Student: The target is a bacterial cupin type-2 domain-containing protein, with this sequence: MEPVNIENLKQFSKEGFRPNIIYMGTRFKIPLICMEDGQFIPPHPSAAGIFYVVEGTAEFTIVGEVKEVGAGSIVIASHGTERGIKAKGRLVVIAFHIT

The starting nanobody is: QVQLQESGGGLVQAGGSLRLSCAASGSTSRIIIMGWYRQAPGKEREFVAGISKDGYTGYADSVKGRFTISRDNAKNTVYLQMNSLKPEDTAVYYCAVTIPPSDEDYALDLGFDIYWGQGTQVTVSS

Computed backbone of the complex, before any changes:
């Protein structure tokens, strides 16, 4: 499997975000999430997720609790917990969803 | 298909208020977020505000505290109350709805398709 450099995979749209799916397997998925200012994913339950903020500032909502985090931060949502992400400025997040 | 009917634009003096509305019709059951974008002359279209079915909201920093978004789920209608308007708010305002790319998975992490209205002009004079 070839190494992946995410700099060439960042894709932004002011008309909606389109994650680049780096890996889609039976045990886990790796979306690269690129969002413009104010774009958001509303709180929702999902699989266990590990989120690494590559660049920018994110407002994460985890089970109703809001946390603002910047580049270098790791956020973890357990299976079935509600999570949401709101971009404050341009945001890049790499996610690891454990299925 | 989704059809969007916008209203409420116009000319207003700085410091004034306007209320935009947008009614969605057609295939509305999959709409996750209703909201507003705007495009000023010579600029790219930019996010203004959005609201989810459950009332979760997002605002661009430039409008936070001055604009309020609300939604009537029974009417599939979104409203934008714009207060303390500034000349910088002059733009065409587009109603937008977001729909997941697939019905088979609840996969908000996979992105959204955005469908646009025709736009309504808001002009704020000094």
């Amino acid at each position: 499997m070839e190494p992946v450099n995410i700099e060439n995979l960042k894709q932004f749209s002011k008309e909606g975000f389109r994650p680049n799916i780096i890996y889609m397997g039976t045990r886990f998925k790796i979306p690269l999430i690129c969002m413009e200012d104010g774009q958001f994913i509303p709180p929702h339950p999902s699989a266990a997720g590990i989120f690494y903020v590559v660049e920018g500032t994110a407002e994460f909502t985890i089970v109703g609790e809001v946390k603002e985090v910047g580049a270098g931060s790791i956020v973890i949502a357990s299976h079935g917990t509600e999570r949401g992400i709101k971009a404050k400025g341009r945001l890049v997040v790499i996610a690891f969803h454990i299925t | 298909q989704v059809q969007l009917q916008e209203s409420g634009g116009g000319l207003v003096q700085a410091g004034g208020s306007l209320r935009l509305s947008c009614a969605a019709s057609g295939s509305t059951s999959r709409i996750i977020i209703m909201g507003w974008y705007r495009q000023a002359p010579g600029k790219e279209r930019e996010f203004v505000a959005g609201i989810s079915k459950d009332g979760y909201t997002g605002y661009a920093d430039s409008v936070k505290g001055r604009f309020t978004i609300s939604r009537d789920n029974a009417k599939n209608t979104v409203y934008l109350q714009m207060n303390s308007l500034k000349p910088e708010d002059t733009a065409v305002y587009y109603c937008a709805v977001t729909i997941p790319p697939s019905d088979e998975d609840y996969a908000l992490d996979l992105g959204f398709d955005i469908y646009w209205g025709q736009g309504t002009q808001v002009t704020v004079s000094s």

Tutor: Structures and binding effects alike are computed estimates, untested by experiment.

Student: Numbering each chain sequentially, is the binder with G50I predicted to be weaker or stronger?

Tutor: Much weaker. G50, in CDR2, only grazes the target's F40, and with isoleucine the model cannot place the binder reliably. There may be no room for a branched side chain here. The starting design remains the running best.

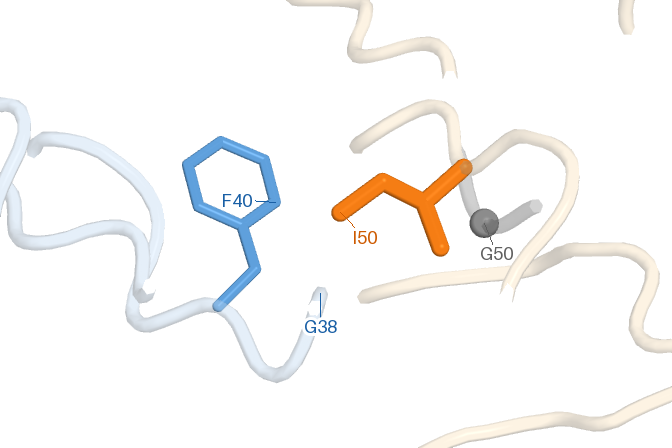
G50I near the target's G38 and F40, with the old side chain gray, the new one orange and target residues blue. Dashes in these pictures mark polar contacts in a single prediction; the text goes by what most predictions agree on, which may be fewer bonds.

Student: How do the predictions classify L110H: affinity-enhancing, affinity-reducing or neutral?

Tutor: About neutral. In CDR3, leucine rests against the target's I21, whereas histidine merely brushes the target's R18 and P19. Other contacts rearrange, with the binder's L108 leaving the target's H44 and the binder's F112 reaching the target's I41. Gains and losses may cancel, and leucine stays.

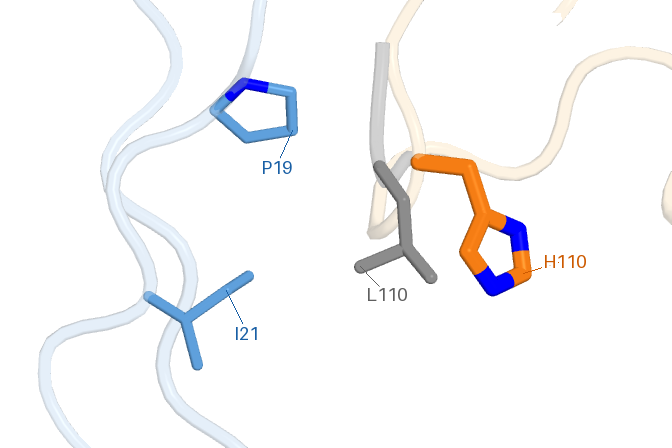
L110H with the target's P19 and I21.

Student: Does G111E leave the predicted affinity intact?

Tutor: No, it drops. This CDR3 glycine lightly touches the target's F17 and P19, while glutamate finds no lasting partner. Next door, the binder's F112 loses its backbone hydrogen bond to the target's R18. The loop may depend on glycine's small size or flexibility.

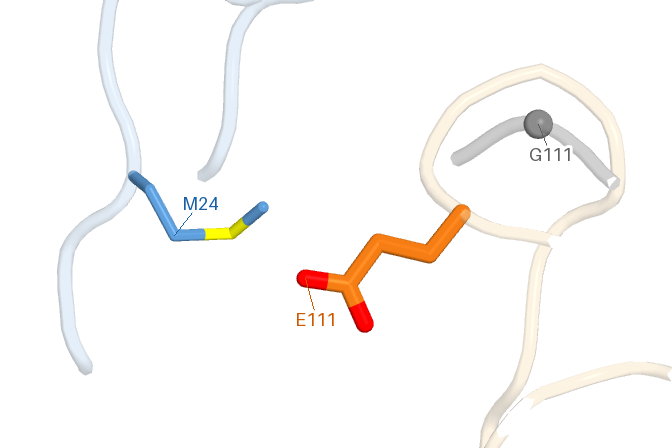
G111E with the target's M24, the old binder laid onto the new pose.

Student: Is G111K expected to bind more weakly or more strongly than the running best?

Tutor: Far more weakly. Lysine brings a positive charge near the target's positive R18, and the same backbone hydrogen bond disappears. Repulsion probably adds to the damage, but with both charges disfavored, losing glycine looks like the shared problem.

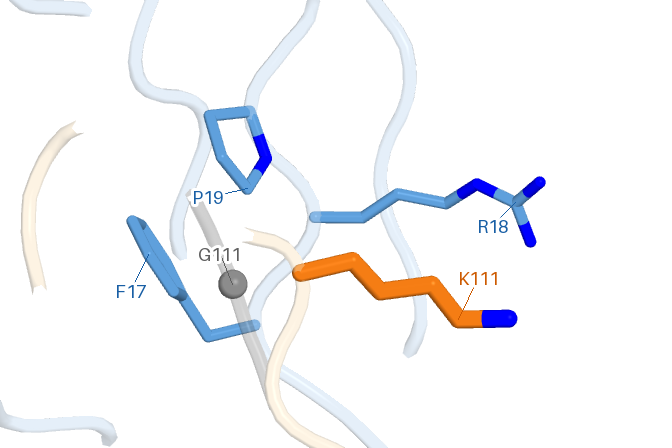
G111K with the target's F17, R18 and P19.

Student: Which predicted class does I32T fall into?

Tutor: Affinity-reducing. The CDR1 isoleucine just reaches the target's P42, and the smaller, polar threonine holds no consistent contact. CDR3 changes too, with the binder's L108 trading the target's I41 and H44 for T99. I32 may therefore help position neighboring loops.

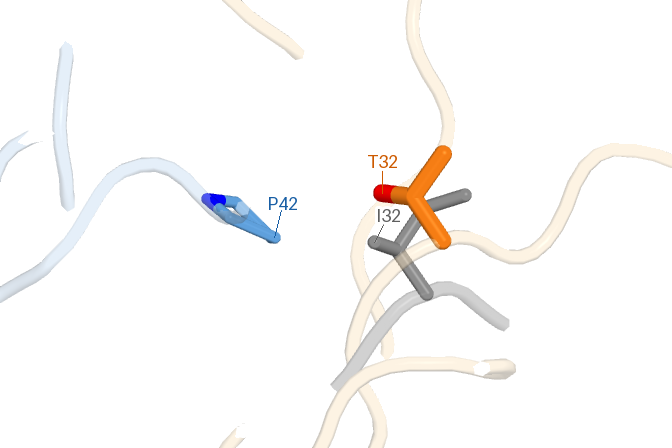
I32T with the target's P42.

Student: Is affinity predicted to survive L108T?

Tutor: No, it falls. This CDR3 leucine lies against the target's I41 and H44. Threonine instead meets the target's H97, while the binder's D109 stops packing there. A shorter, more polar side chain seems a poor substitute for leucine's nonpolar reach.

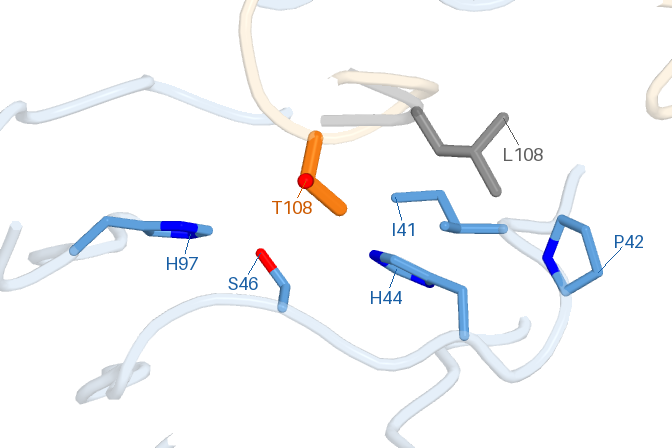
L108T with the target's I41, P42, H44, S46 and H97.

Student: Weaker or stronger in the model: the binder with S52R?

Tutor: Much weaker. The small CDR2 serine sits against the target's P42, and arginine leaves no trustworthy docking arrangement. Crowding by the long, charged side chain is plausible, though there are no reliable new contacts to confirm it.

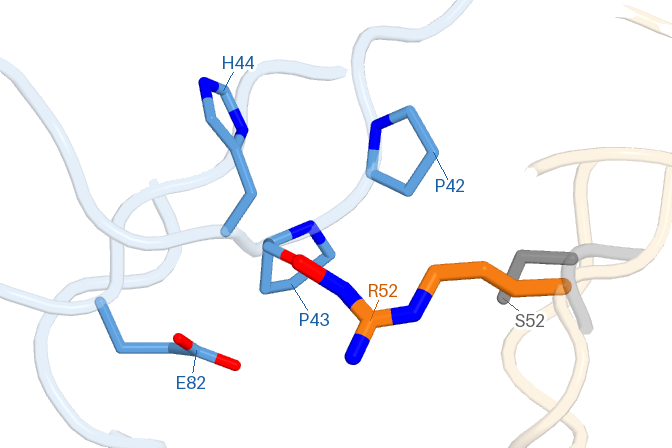
S52R with the target's P42, P43, H44 and E82.

Student: How is F112N expected to affect affinity?

Tutor: It sharply reduces it. In CDR3, F112 packs against the target's F17, and its backbone hydrogen-bonds to that residue and the target's R18. Asparagine only skims both, and the binder's Y106 loses the target's H44. The aromatic ring probably helps seat the backbone for those bonds.

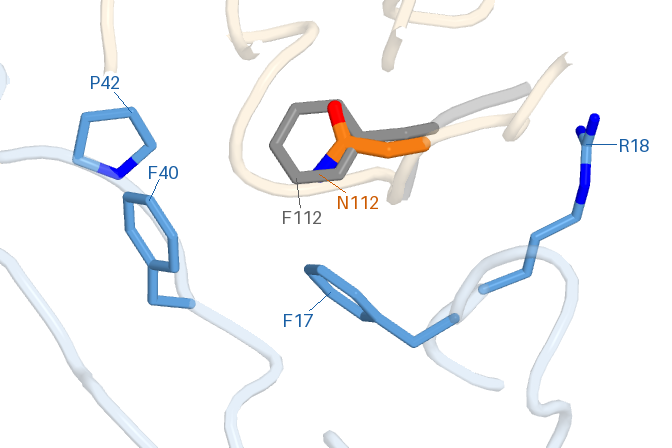
F112N with the target's F17, R18, F40 and P42.

Student: Does predicted binding hold up with F112E?

Tutor: No, it falls steeply. The contacts with the target's F17 and R18 give way to an uncertain binding position. Glutamate might seem a partner for that arginine, but both polar replacements suggest that this spot needs a large nonpolar surface.

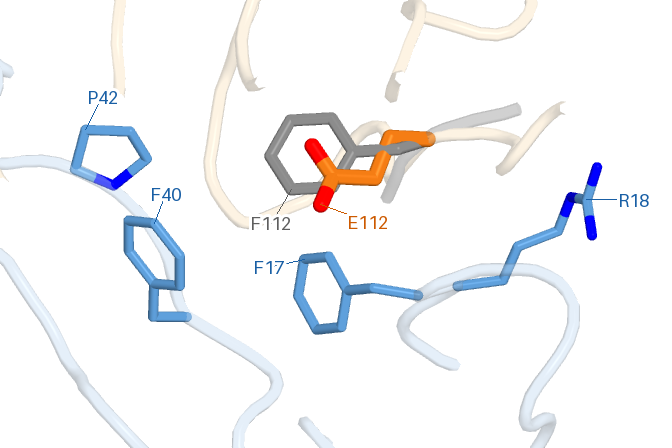
F112E with the target's F17, R18, F40 and P42.

Student: Does D109M make the modeled binding weaker or stronger?

Tutor: Stronger. The CDR3 aspartate hydrogen-bonds to and leans on the target's H97. Methionine gives up that bond but nestles among the target's F17, I33, I41, H44, F51, R83, I85 and H97. A flexible, uncharged chain apparently suits this largely hydrophobic pocket.

Although the binder's L108 and F112 lose some contacts, its A107 backbone gains hydrogen bonds to the target's H44 and S46, and its E104 forms a salt bridge with the target's K29. This candidate becomes the running best.

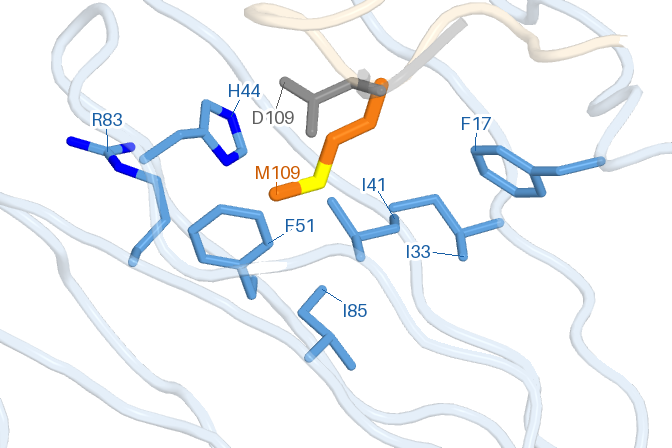
D109M with the target's F17, I33, I41, H44, F51, R83 and I85.

Student: On that background, how do the predictions classify Y56E?

Tutor: Affinity-reducing. The CDR2 tyrosine spans the target's F40, P42, P43 and K86, while glutamate retains only P43. The binder's E104 also loses its salt bridge. A negative charge evidently cannot replace the broad ring, even near a lysine.

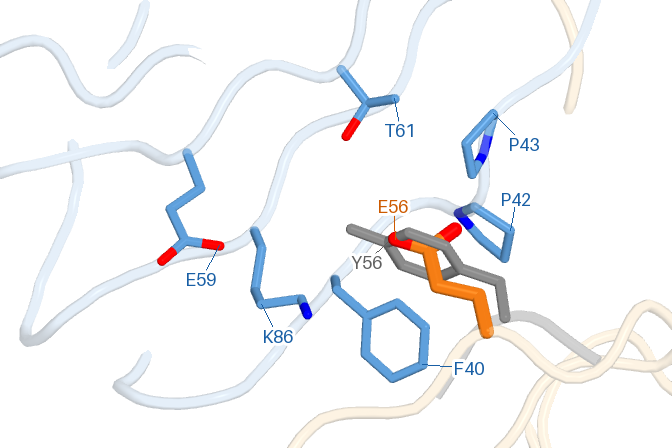
Y56E with the target's F40, P42, P43, E59, T61 and K86.

Student: Does I32P preserve the expected affinity?

Tutor: No, it drops a long way. In the running best, I32 packs against the target's P42. Proline loses that contact, and the binder's Y106 parts from the target's H44. As with threonine, the disturbance reaches CDR3, and proline's rigid backbone may aggravate it.

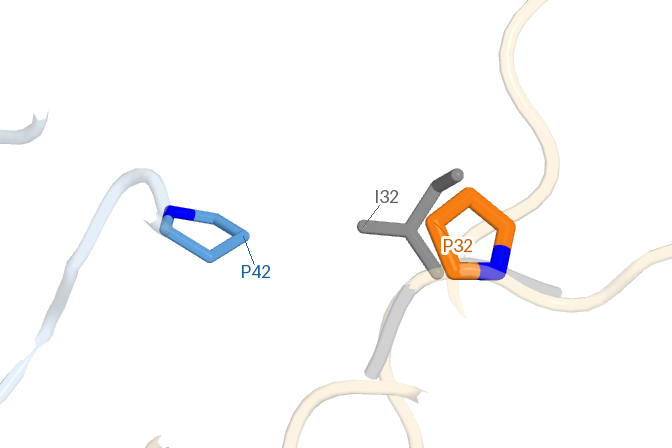
I32P with the target's P42.

Student: Is the binder with M109F predicted to be weaker or stronger?

Tutor: Weaker. Phenylalanine keeps methionine's pocket partners except the target's F17, so the contacts alone explain little. Perhaps a rigid ring fits the cavity less comfortably than a flexible chain. Methionine stays.

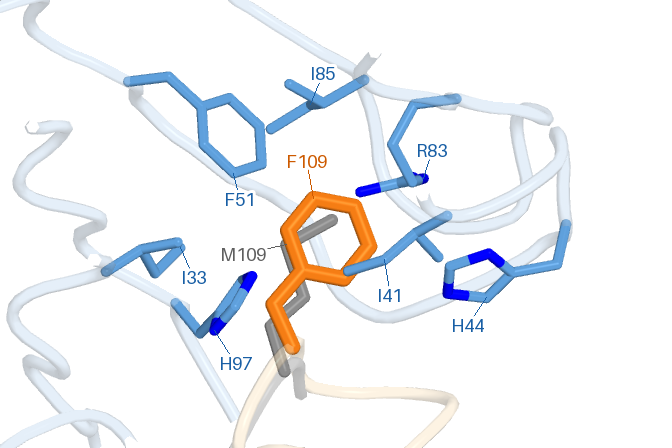
M109F with the target's I33, I41, H44, F51, R83, I85 and H97.

Student: Enhancing, reducing or neutral: what is the prediction for Y56I?

Tutor: Affinity-reducing. Like glutamate, isoleucine keeps the target's P43 but loses F40, P42 and K86, and the binder's E104 salt bridge goes too. Since charged and hydrophobic replacements lose the same partners, tyrosine's shape and reach probably matter most.

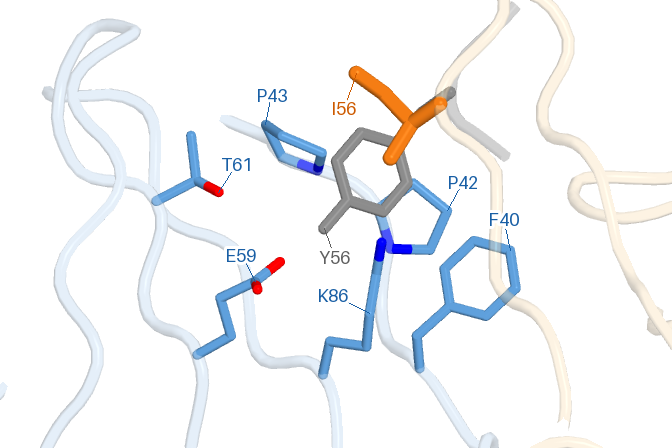
Y56I with the target's F40, P42, P43, E59, T61 and K86.

Student: Is the modeled affinity intact after Y106K?

Tutor: No, it is much lower. This CDR3 tyrosine now lies against the target's P42 and H44, where lysine makes no stable contact. The binder's A107 backbone bonds and E104 salt bridge also vanish, suggesting that the ring steadies this whole stretch of loop.

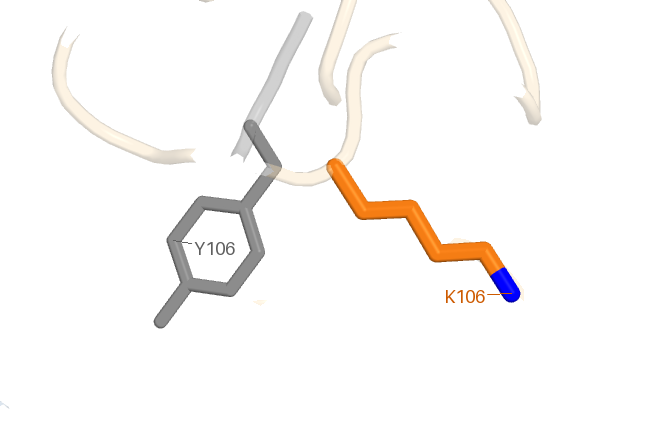
Y106K, with the old binder laid onto the new pose and no target residue close enough to draw.

Student: Should we expect weaker or stronger binding from G58N?

Tutor: Stronger. The CDR2 glycine hardly reaches the target's F40 and K86. Asparagine packs against both and hydrogen-bonds to the backbone of the target's G38, apparently filling spare room with a well-placed amide.

The binder's Y56 also gains a hydrogen bond to the target's T61, and its E44 a salt bridge to the target's K14. The prediction improves despite the binder's E104 losing its salt bridge and its K64 nearing the target's like-charged K88. G58N joins D109M in the running best.

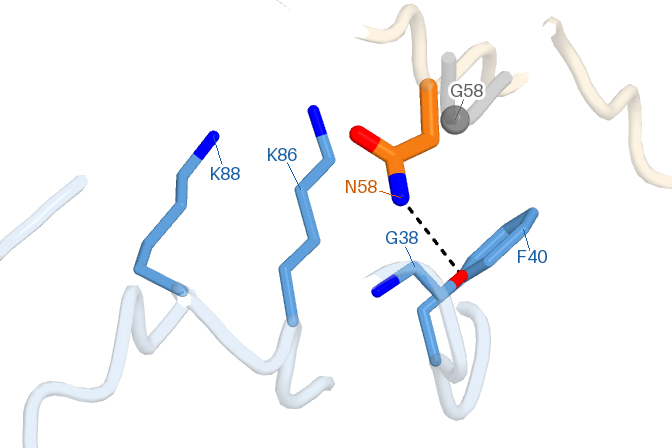
G58N with the target's G38, F40, K86 and K88.

Student: What class does the model give G111L?

Tutor: Strongly affinity-reducing. Leucine trades glycine's glancing contacts with the target's F17 and P19 for packing against R18. The binder's E104 salt bridge returns, but its Y106 loses the target's P42. With acidic, basic and nonpolar replacements all disfavored, the loop's shape seems to require glycine.

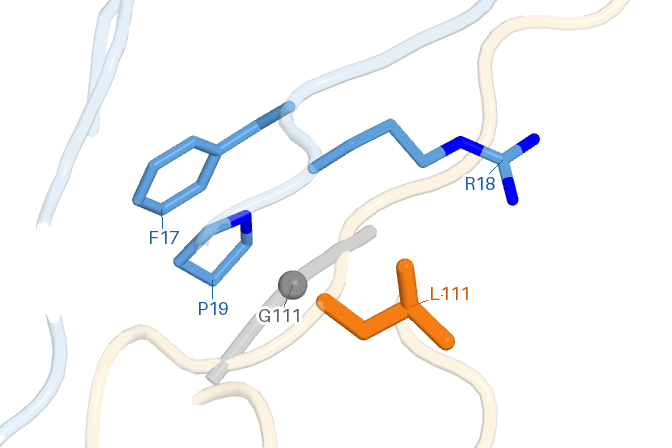
G111L with the target's F17, R18 and P19.

Student: Does I114H leave the computed affinity intact?

Tutor: No, it actually increases. This CDR3 isoleucine packs against the target's E15 and G16, with a backbone hydrogen bond to E15. Histidine drops that bond but keeps the packing, extends it to the target's F17 and hydrogen-bonds to that residue's backbone. A ring that can both pack and bond seems well suited to this target loop.

The binder's L110 and F112 also gain packing, while its F47, Y106 and M109 each lose a contact. I114H is carried forward.

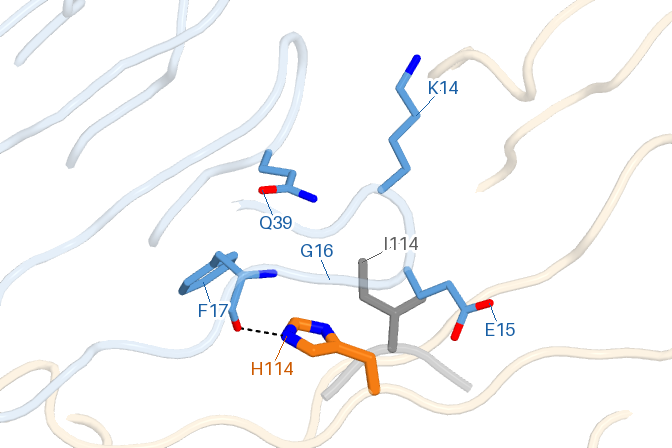
I114H with the target's K14, E15, G16, F17 and Q39.

Student: Which candidate is best overall?

Tutor: The one with G58N/D109M/I114H. It is predicted to bind far better than the starting design, with a confidently modeled interface.

Its sequence is: QVQLQESGGGLVQAGGSLRLSCAASGSTSRIIIMGWYRQAPGKEREFVAGISKDGYTNYADSVKGRFTISRDNAKNTVYLQMNSLKPEDTAVYYCAVTIPPSDEDYALMLGFDHYWGQGTQVTVSS

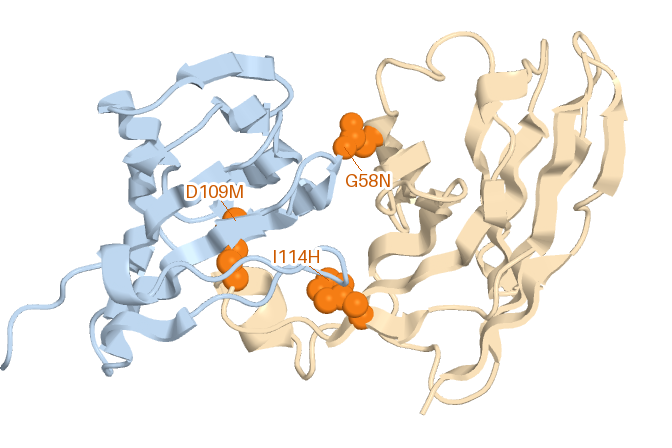
The whole final complex, with the target pale blue, the binder pale orange and side chains differing from the start as orange spheres.

Student: What does this target want from a binder?

Tutor: The predictions favor a flexible hydrophobic side chain at binder position 109, where methionine fills the pocket lined by the target's I33, I41, F51 and I85. Around it, they favor leucine at 108 and aromatic rings at 56, 106 and 112: the binder's Y56 covers the target's F40, P42 and P43, its Y106 meets P42 and H44, and its F112 rests on F17 and P19. Polar groups help where they reach the target's backbone, as the binder's N58 does at G38 and its H114 at F17.

They also favor keeping the binder's I32, staying small at 50 and 52, and retaining glycine at 111, while 110 tolerates histidine. The changes to avoid are bulk at those small positions, a rigid ring at 109, and trading the interface's aromatic rings for charged or smaller side chains.